Engineer: The target is the bacterial UPF0235 protein FEMY_05270.

Target sequence: MEFCRHESKTGAWVLTLHIQPGASRTEVVGKHGDALKIRLAAPPVDGRANQVLLRFLAEQFQLSLDAVELRSGLTGRHKRVALYGLGMVDPMKILLFNS

Starting minibinder sequence: MKGGDKKIKKEVIKLIEEIKEKFKDDEALVKFFEEVLESLKKAKNLKELKKLATPYLVAMGDVKAEKLKDREEAFERMLAAFNLVKEAIKKQ

Predicted complex (target, then binder):
């Protein structure tokens, strides 16, 4: 999938995300163009939204927060997040199970 | 545990035992699924069973199976087993 790729050099999985803050609850919505759309229960303040997003992903994968890295999109709604520690497990399998 | 929950727990355990038997010659897979079975047997309800899914699904990525194809099949079978728990919770 275009929004989920394995990075063989680091062993990470990289997600391309479209973030919508201001939601009542945090949830994966689905495909949004070439990105995966996630609604966040966070105010539209970028620092807060990033914290909520990274903690949400860490919980979804049962990873430590250290294993979830914001690679790009610090101040924008289009973000890239790296996940370490999944090996060859496709993160979409986990996200779909949890939805 | 409710009768319906107990039936689902037994079915999931049966499915995991079948994975272990199919790959009984792969020491890493056997060891992994023995641990899964131990945890499944301790679970008291469907919610506890469901909570086990993500840690073990993720942990499969690190299992050093002799054949990558076998690890992939074991993963899909375990995912299917945990989907039974998810669907049972949705019906409640």
């Amino acid at each position: 999938m275009e929004f989920c790729r394995h990075e063989s050099k680091t062993g990470a999985w990289v997600l391309t995300l479209h973030i919508q803050p201001g939601a009542s609850r945090t949830e994966v919505v689905g495909k949004h163009g070439d990105a995966l759309k996630i609604r966040l229960a966070a105010p539209p303040v970028d620092g807060r939204a990033n914290q909520v997003l990274l903690r949400f992903l860490a919980e979804q994968f049962q990873l430590s927060l250290d294993a979830v890295e914001l690679r790009s999109g610090l101040t924008g709604r289009h973000k890239r997040v790296a996940l370490y520690g999944l090996g060859m497990v496709d993160p979409m399998k986990i996200l779909l199970f949890n939805s | 545990m409710k009768g319906g929950d107990k039936k689902i727990k037994k079915e999931v355990i049966k499915l995991i035992e079948e994975i272990k038997e199919k790959f009984k010659d792969d020491e890493a897979l056997v060891k992994f699924f023995e641990e899964v079975l131990e945890s499944l047997k301790k679970a008291k309800n469907l919610k506890e069973l469901k909570k086990l899914a993500t840690p073990y699904l993720v942990a499969m990525g690190d299992v050093k199976a002799e054949k990558l194809k076998d690890r992939e099949e074991a993963f899909e079978r375990m995912l299917a087993a945990f989907n039974l728990v998810k669907e049972a919770i949705k019906k409640q």

Analyst: All structures and binding effects here are model predictions, not experimental findings.

Engineer: Do the binder mutations p.Leu57Ser and p.Asp62Glu make binding tighter or looser?

Analyst: Much looser, by prediction. In the binder's third helix, Leu57 rests against target Ile94, while Asp62 only grazes target Gly85. The variant cannot be placed reliably. Serine may give up a useful hydrophobic contact, though this step cannot separate the mutations. The start remains the parent sequence, which only an improvement replaces.

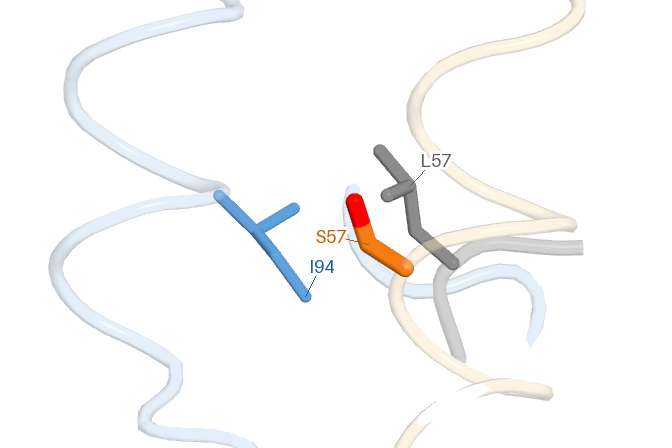
Binder mutation p.Leu57Ser beside target Ile94, with the old side chain gray, the new one orange and the target residue blue. In every panel, a dashed line is a polar contact in that particular model; the discussion ignores those that don't recur across predictions.

Engineer: Is binding enhanced by p.Thr54Tyr with p.Phe82Trp?

Analyst: No, predicted binding is greatly diminished. Binder Thr54 contacts target Phe61 and Gln62 and hydrogen-bonds to target Asn98. Phe82, in the binder's fourth helix, meets target Phe97. No dependable complex emerges, perhaps because the larger rings crowd these sites.

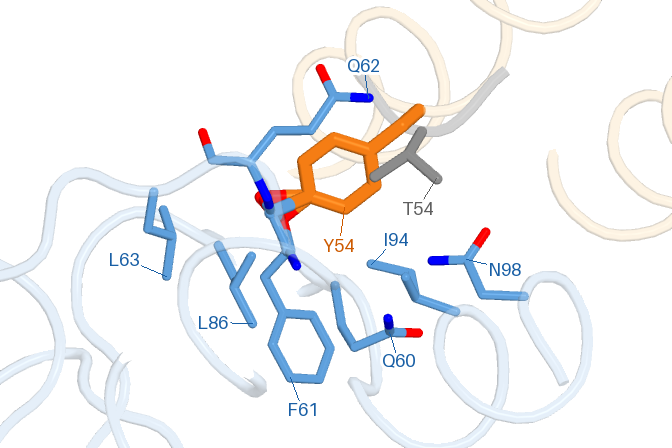
Binder mutation p.Thr54Tyr among target Phe61, Gln62, Ile94 and Asn98.

Engineer: Should p.Thr54Met with p.Gly61Leu be avoided?

Analyst: Yes, modelled binding drops sharply, and the binder's position becomes uncertain. Methionine lacks the hydroxyl that binder Thr54 can offer target Asn98. Leucine adds bulk where binder Gly61 skims the target loop from Leu86 to Val89. Either could be responsible.

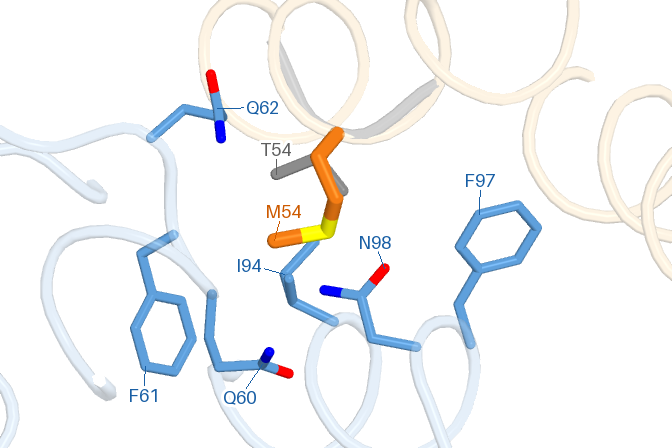
Binder mutation p.Thr54Met, overlaid on the parent's pose, near target Phe61, Gln62 and Asn98.

Engineer: Is the variant with p.Gly61Tyr and p.Lys86Thr tighter or looser?

Analyst: Far looser in the prediction, with no trustworthy placement. Lys86, in the binder's fourth helix, lies against target Phe97 and hydrogen-bonds to the target backbone at Leu96, Phe97 and Ser99. Threonine is probably too short for that, and tyrosine may disturb binder Gly61's approach to the target loop.

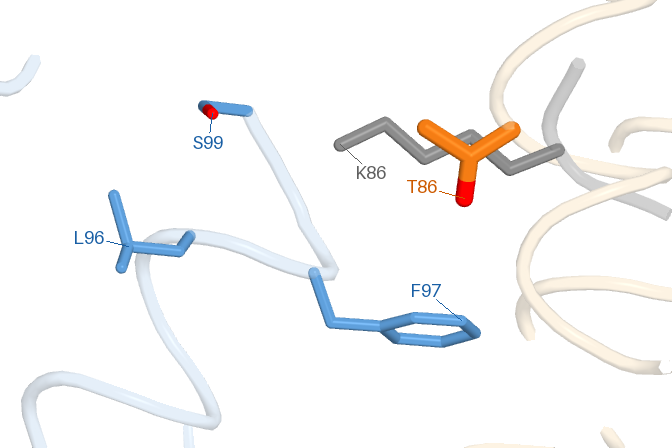
Binder mutation p.Lys86Thr with target Leu96, Phe97 and Ser99.

Engineer: Do p.Leu57Glu and p.Asp62Thr enhance binding?

Analyst: No, computed binding is much diminished, and the arrangement is unresolved. Binder Asp62 has little contact to lose, whereas replacing Leu57 puts a charge where the binder meets hydrophobic target Ile94. Burying a carboxylate there would probably be costly.

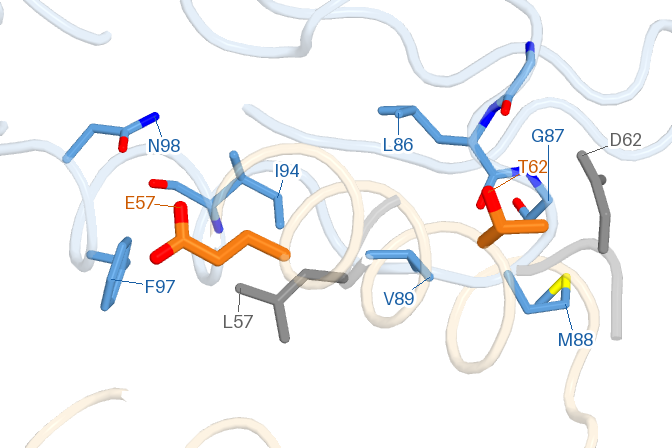
Binder mutations p.Asp62Thr and p.Leu57Glu, overlaid on the parent's pose, near target Gly85, Ile94 and Phe97.

Engineer: Should p.Ala53Gly with p.Asp62Glu be avoided?

Analyst: No, the pair boosts predicted binding and joins the parent sequence. In the binder's third helix, Gly53 keeps only a trace of alanine's contact with target Phe97, while Leu57 now reaches that ring. The longer binder Glu62 brushes target Leu86 and Gly87 as well as Gly85. Binder Thr54 loses target Phe61, and binder Asn83 loses target Phe97. Removing the methyl may let the ring settle differently, but neither mutation alone can be credited.

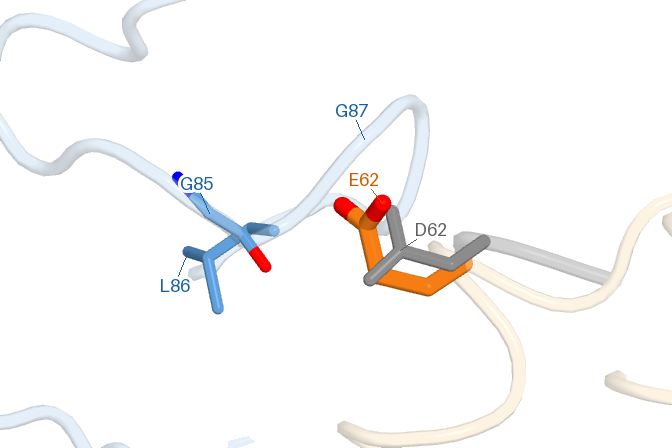
Binder mutation p.Asp62Glu beside target Gly85, Leu86 and Gly87.

Engineer: Against this new parent sequence, is p.Leu57Phe with p.Phe75Tyr tighter or looser?

Analyst: Much looser, as modelled. Binder Leu57 contacts target Ile94 and Phe97, and Phe75, in the binder's fourth helix, contacts target Val89 and Lys93. A rigid ring and an added hydroxyl may fit these largely nonpolar contacts poorly, but there is no reliable structure to confirm it.

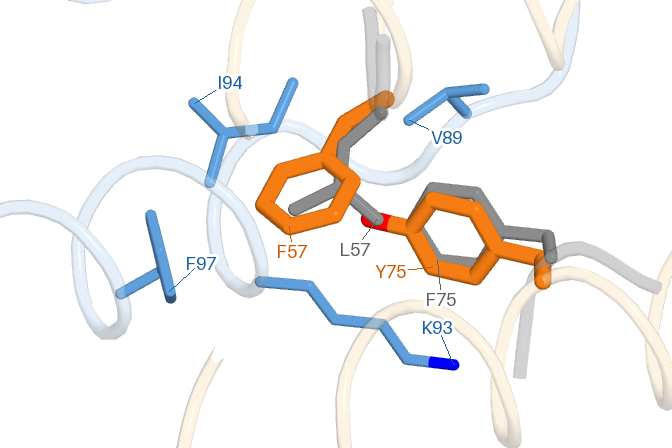
Binder mutations p.Phe75Tyr and p.Leu57Phe with target Val89, Lys93, Ile94 and Phe97.

Engineer: Is binding enhanced by p.Leu57Met with p.Arg71Val?

Analyst: No, it is predicted to diminish. Binder Met57 retains leucine's contacts with target Ile94 and Phe97, but binder Val58 loses target Ile94. In the binder's fourth helix, Val71 gives up arginine's faint touch on target Met88. Hydrophobic character alone may not preserve the fit.

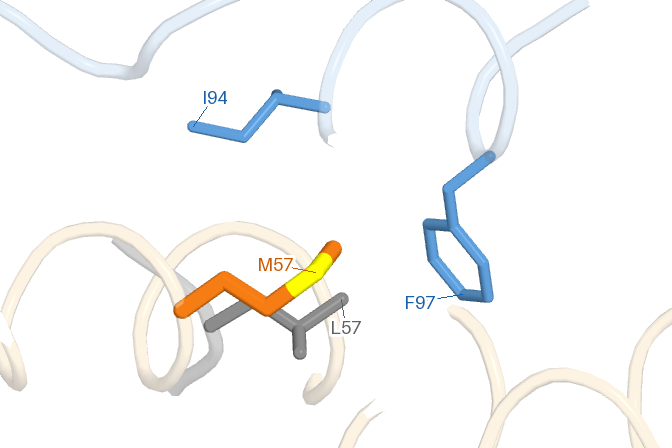
Binder mutation p.Leu57Met beside target Ile94 and Phe97.

Engineer: Should p.Lys50Ile with p.Phe75Met be avoided?

Analyst: Yes, expected binding falls steeply, leaving no convincing complex. Lys50, in the binder's third helix, lies against target Phe97, which shorter, branched isoleucine may struggle to do. Methionine also lacks the flat surface that binder Phe75 presents to target Val89 and Lys93.

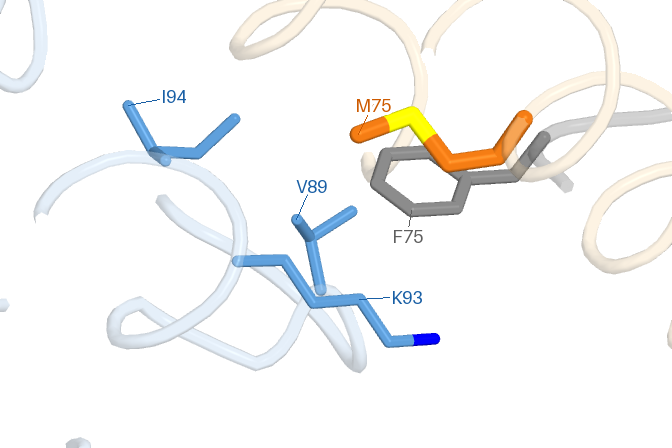
Binder mutation p.Phe75Met with target Val89, Lys93 and Ile94.

Engineer: Do p.Pro55Arg and p.Met60Leu give a tighter or a looser binder?

Analyst: Tighter, by prediction, so both enter the parent sequence. Binder Arg55 touches target Gln62 less than proline does, and binder Leu60, like methionine, hardly reaches target Val89. The gains lie elsewhere. Binder Lys51's backbone hydrogen-bonds to target Gln62, binder Gly61 bonds backbone to backbone with target Met88, and binder Arg71 settles against that methionine. Replacing proline may regularize the third helix, though this step does not isolate that effect.

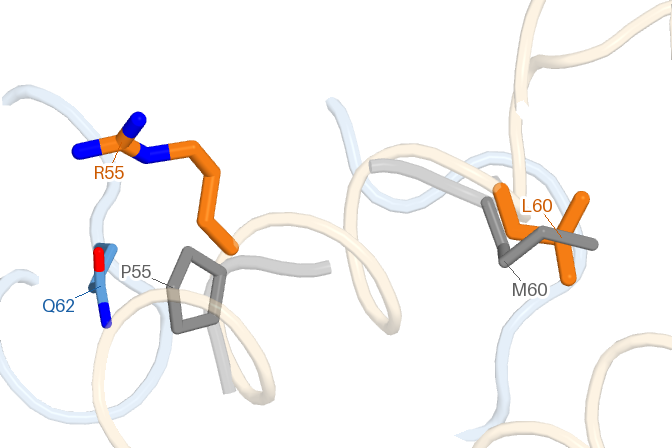
Binder mutations p.Pro55Arg and p.Met60Leu with target Gln62.

Engineer: Do p.Leu57Val and p.Phe75Trp enhance binding over that parent sequence?

Analyst: No, modelled binding is greatly diminished, with no clear docking position. Binder Leu57 meets target Phe97 in the parent, and binder Phe75 meets target Val89, Lys93 and Ile94. Valine may be too short and tryptophan too broad.

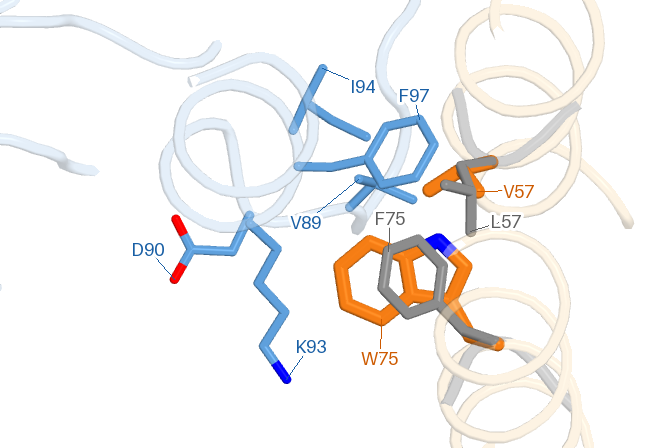
Binder mutations p.Phe75Trp and p.Leu57Val, overlaid on the parent's pose, near target Val89, Lys93, Ile94 and Phe97.

Engineer: Should p.Phe82Ala with p.Lys86Thr be avoided?

Analyst: Yes, predicted binding drops heavily. Binder Ala82 still contacts target Phe97, but binder Thr86 scarcely does, and it loses lysine's hydrogen bonds to the target backbone. Binder Lys51's bond to target Gln62 also goes. Binder Lys50 gains a bond to target Phe97's backbone, and binder Thr54 and Asn83 regain target Phe61 and Phe97 respectively, apparently without compensating.

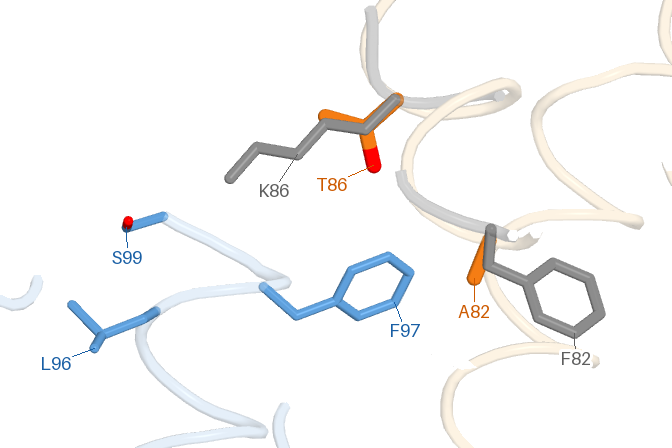
Binder mutations p.Lys86Thr and p.Phe82Ala with target Leu96, Phe97 and Ser99.

Engineer: Is p.Val58Gln with p.Lys86His tighter or looser?

Analyst: Far looser, as computed, and its placement is unreliable. Glutamine brings a polar amide where Val58, in the binder's third helix, nestles among hydrophobic target Phe61, Leu86 and Ile94. Histidine probably cannot reproduce binder Lys86's reach to the target backbone.

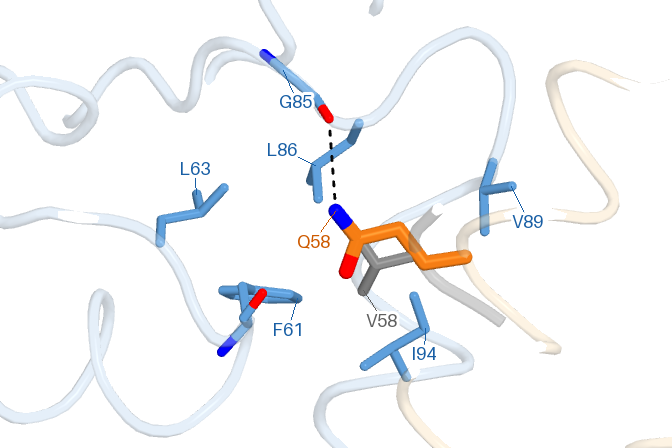
Binder mutation p.Val58Gln among target Phe61, Leu86 and Ile94.

Engineer: Is binding enhanced by p.Val58Thr with p.Gly61Tyr?

Analyst: No, it is much diminished in the prediction. Binder Thr58 keeps target Phe61 and Ile94 but trades Leu86 for Gln62. Binder Tyr61 contacts target Leu86 and Val89 and hydrogen-bonds to target Phe61's backbone, yet glycine's bond with target Met88 disappears. Despite some gains elsewhere, binder Lys51 and Thr54 lose target Gln62. The ring finds room, but perhaps by shifting the helix.

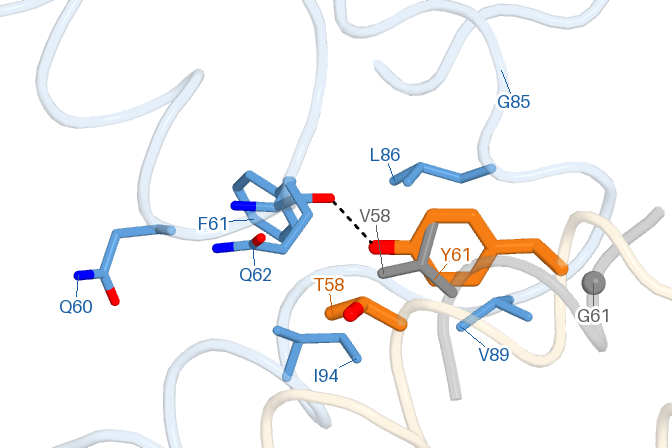
Binder mutations p.Val58Thr and p.Gly61Tyr with target Phe61, Gln62, Leu86, Val89 and Ile94.

Engineer: Should p.Lys51Ile with p.Glu62Thr be avoided?

Analyst: Not necessarily. The pair is predicted to be about neutral, and the parent sequence stays. Binder Ile51 only brushes target Gln62, losing the backbone hydrogen bond. Binder Thr62 replaces glutamate's packing against target Gly85 with faint contacts along that loop. Both original interactions may be dispensable.

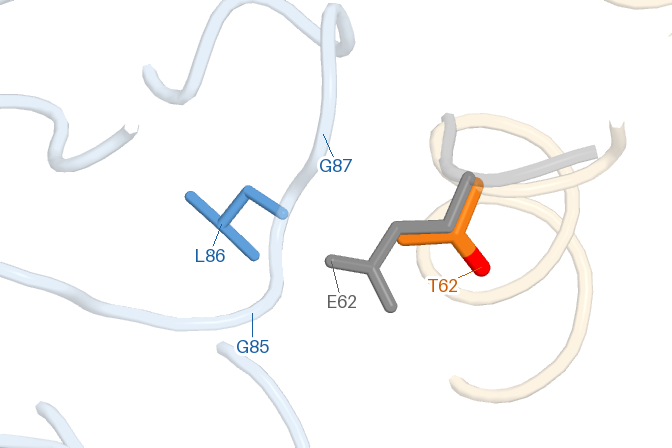
Binder mutation p.Glu62Thr beside target Gly85, Leu86 and Gly87.

Engineer: Do p.Val58Ile and p.Phe75Glu make binding tighter or looser?

Analyst: Looser, as modelled. Binder Ile58 keeps valine's contacts and adds target Gln62. Binder Glu75 forms a salt bridge with target Lys93 but abandons the ring's packing against target Val89, Lys93 and Ile94. Binder Glu62 and Arg71 also lose their packing. The charge pair seems a poor substitute for hydrophobic coverage, though isoleucine may contribute.

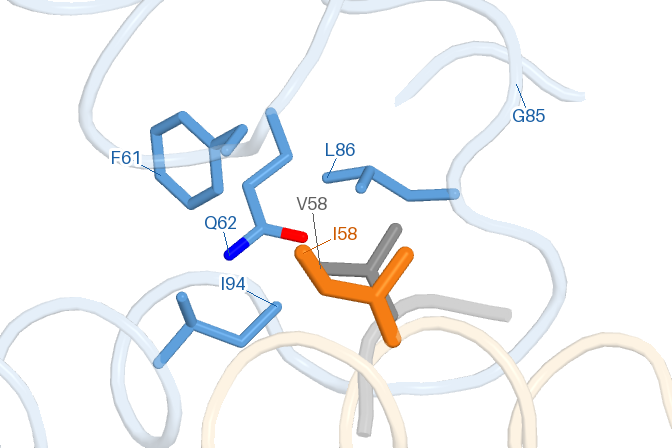
Binder mutation p.Val58Ile among target Phe61, Gln62, Leu86 and Ile94.

Engineer: Do p.Lys50Arg and p.Arg71Lys enhance binding?

Analyst: No, computed binding is greatly diminished. Binder Arg50 keeps target Phe97 and adds hydrogen bonds to the target backbone from Phe97 to Ser99, while binder Glu62 gains one to target Gly87. However, binder Lys71 loses arginine's contact with target Met88, and binder Gly61 loses its bond there. Those losses may matter, but the contacts do not readily explain so large a fall.

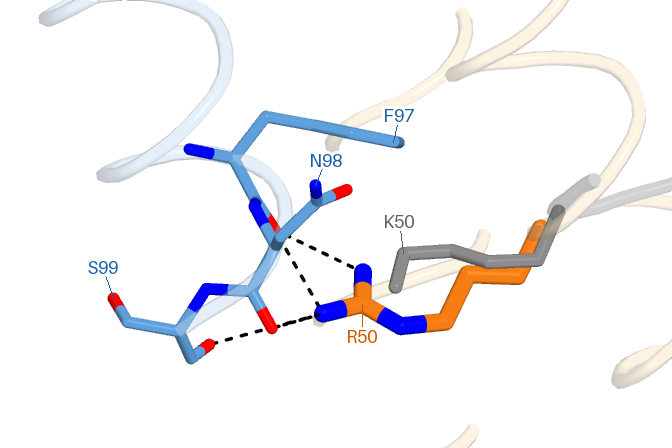
Binder mutation p.Lys50Arg with target Phe97, Asn98 and Ser99.

Engineer: Should p.Lys51Gln with p.Leu57Glu be avoided?

Analyst: Yes, predicted binding drops sharply, with no credible bound arrangement. Binder Lys51 bonds to target Gln62 through its backbone, and its earlier replacement appears tolerated. The likelier cause is a charge where binder Leu57 meets target Phe97.

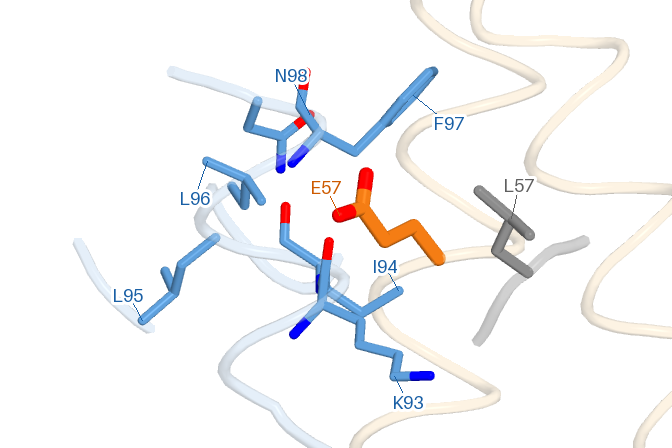
Binder mutation p.Leu57Glu, overlaid on the parent's pose, near target Ile94, Phe97 and Asn98.

Engineer: Which design is best overall?

Analyst: The one carrying p.Ala53Gly, p.Pro55Arg, p.Met60Leu and p.Asp62Glu. It is predicted to bind far better than the start, with a confidently modelled interface.

Final sequence: MKGGDKKIKKEVIKLIEEIKEKFKDDEALVKFFEEVLESLKKAKNLKELKKLGTRYLVALGEVKAEKLKDREEAFERMLAAFNLVKEAIKKQ

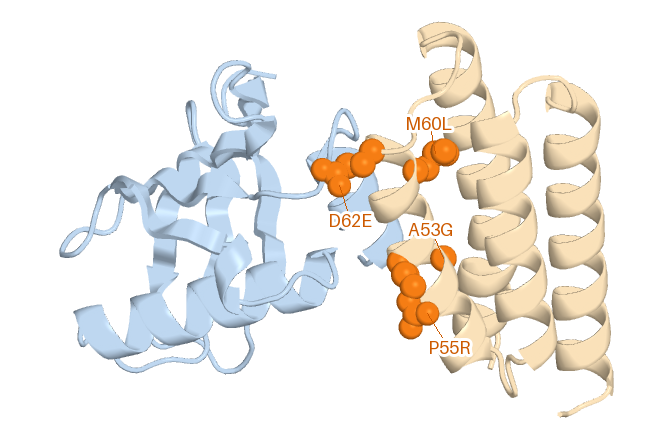
The whole final complex, with the target pale blue, the binder pale orange and side chains that differ from the start as orange spheres.

Engineer: What does this target want from a binder?

Analyst: The predictions favor a closely fitted hydrophobic face on the binder's third and fourth helices. Binder Leu57, Leu79 and Phe82 surround target Phe97, helped by the long chains of binder Lys50 and Lys86. A compact nonpolar residue, binder Val58, suits target Phe61, Leu86 and Ile94, while binder Phe75's plain ring covers target Val89, Lys93 and Ile94.

Around that face, they favor binder Lys86 bonding to the target's terminal backbone, binder Thr54 bonding to target Asn98, binder Glu76 pairing with target Lys93, and binder Gly61 and Arg71 meeting target Met88. Binder positions 51 and 62 seem more forgiving.

The predictions disfavor polarity or altered shape at binder positions 57 and 75, polar residues at 58, bulk at 54 and 61, and shorter side chains at 86. These are inferences from paired mutations, but both improvements keep the main hydrophobic side chains and adjust their neighbors.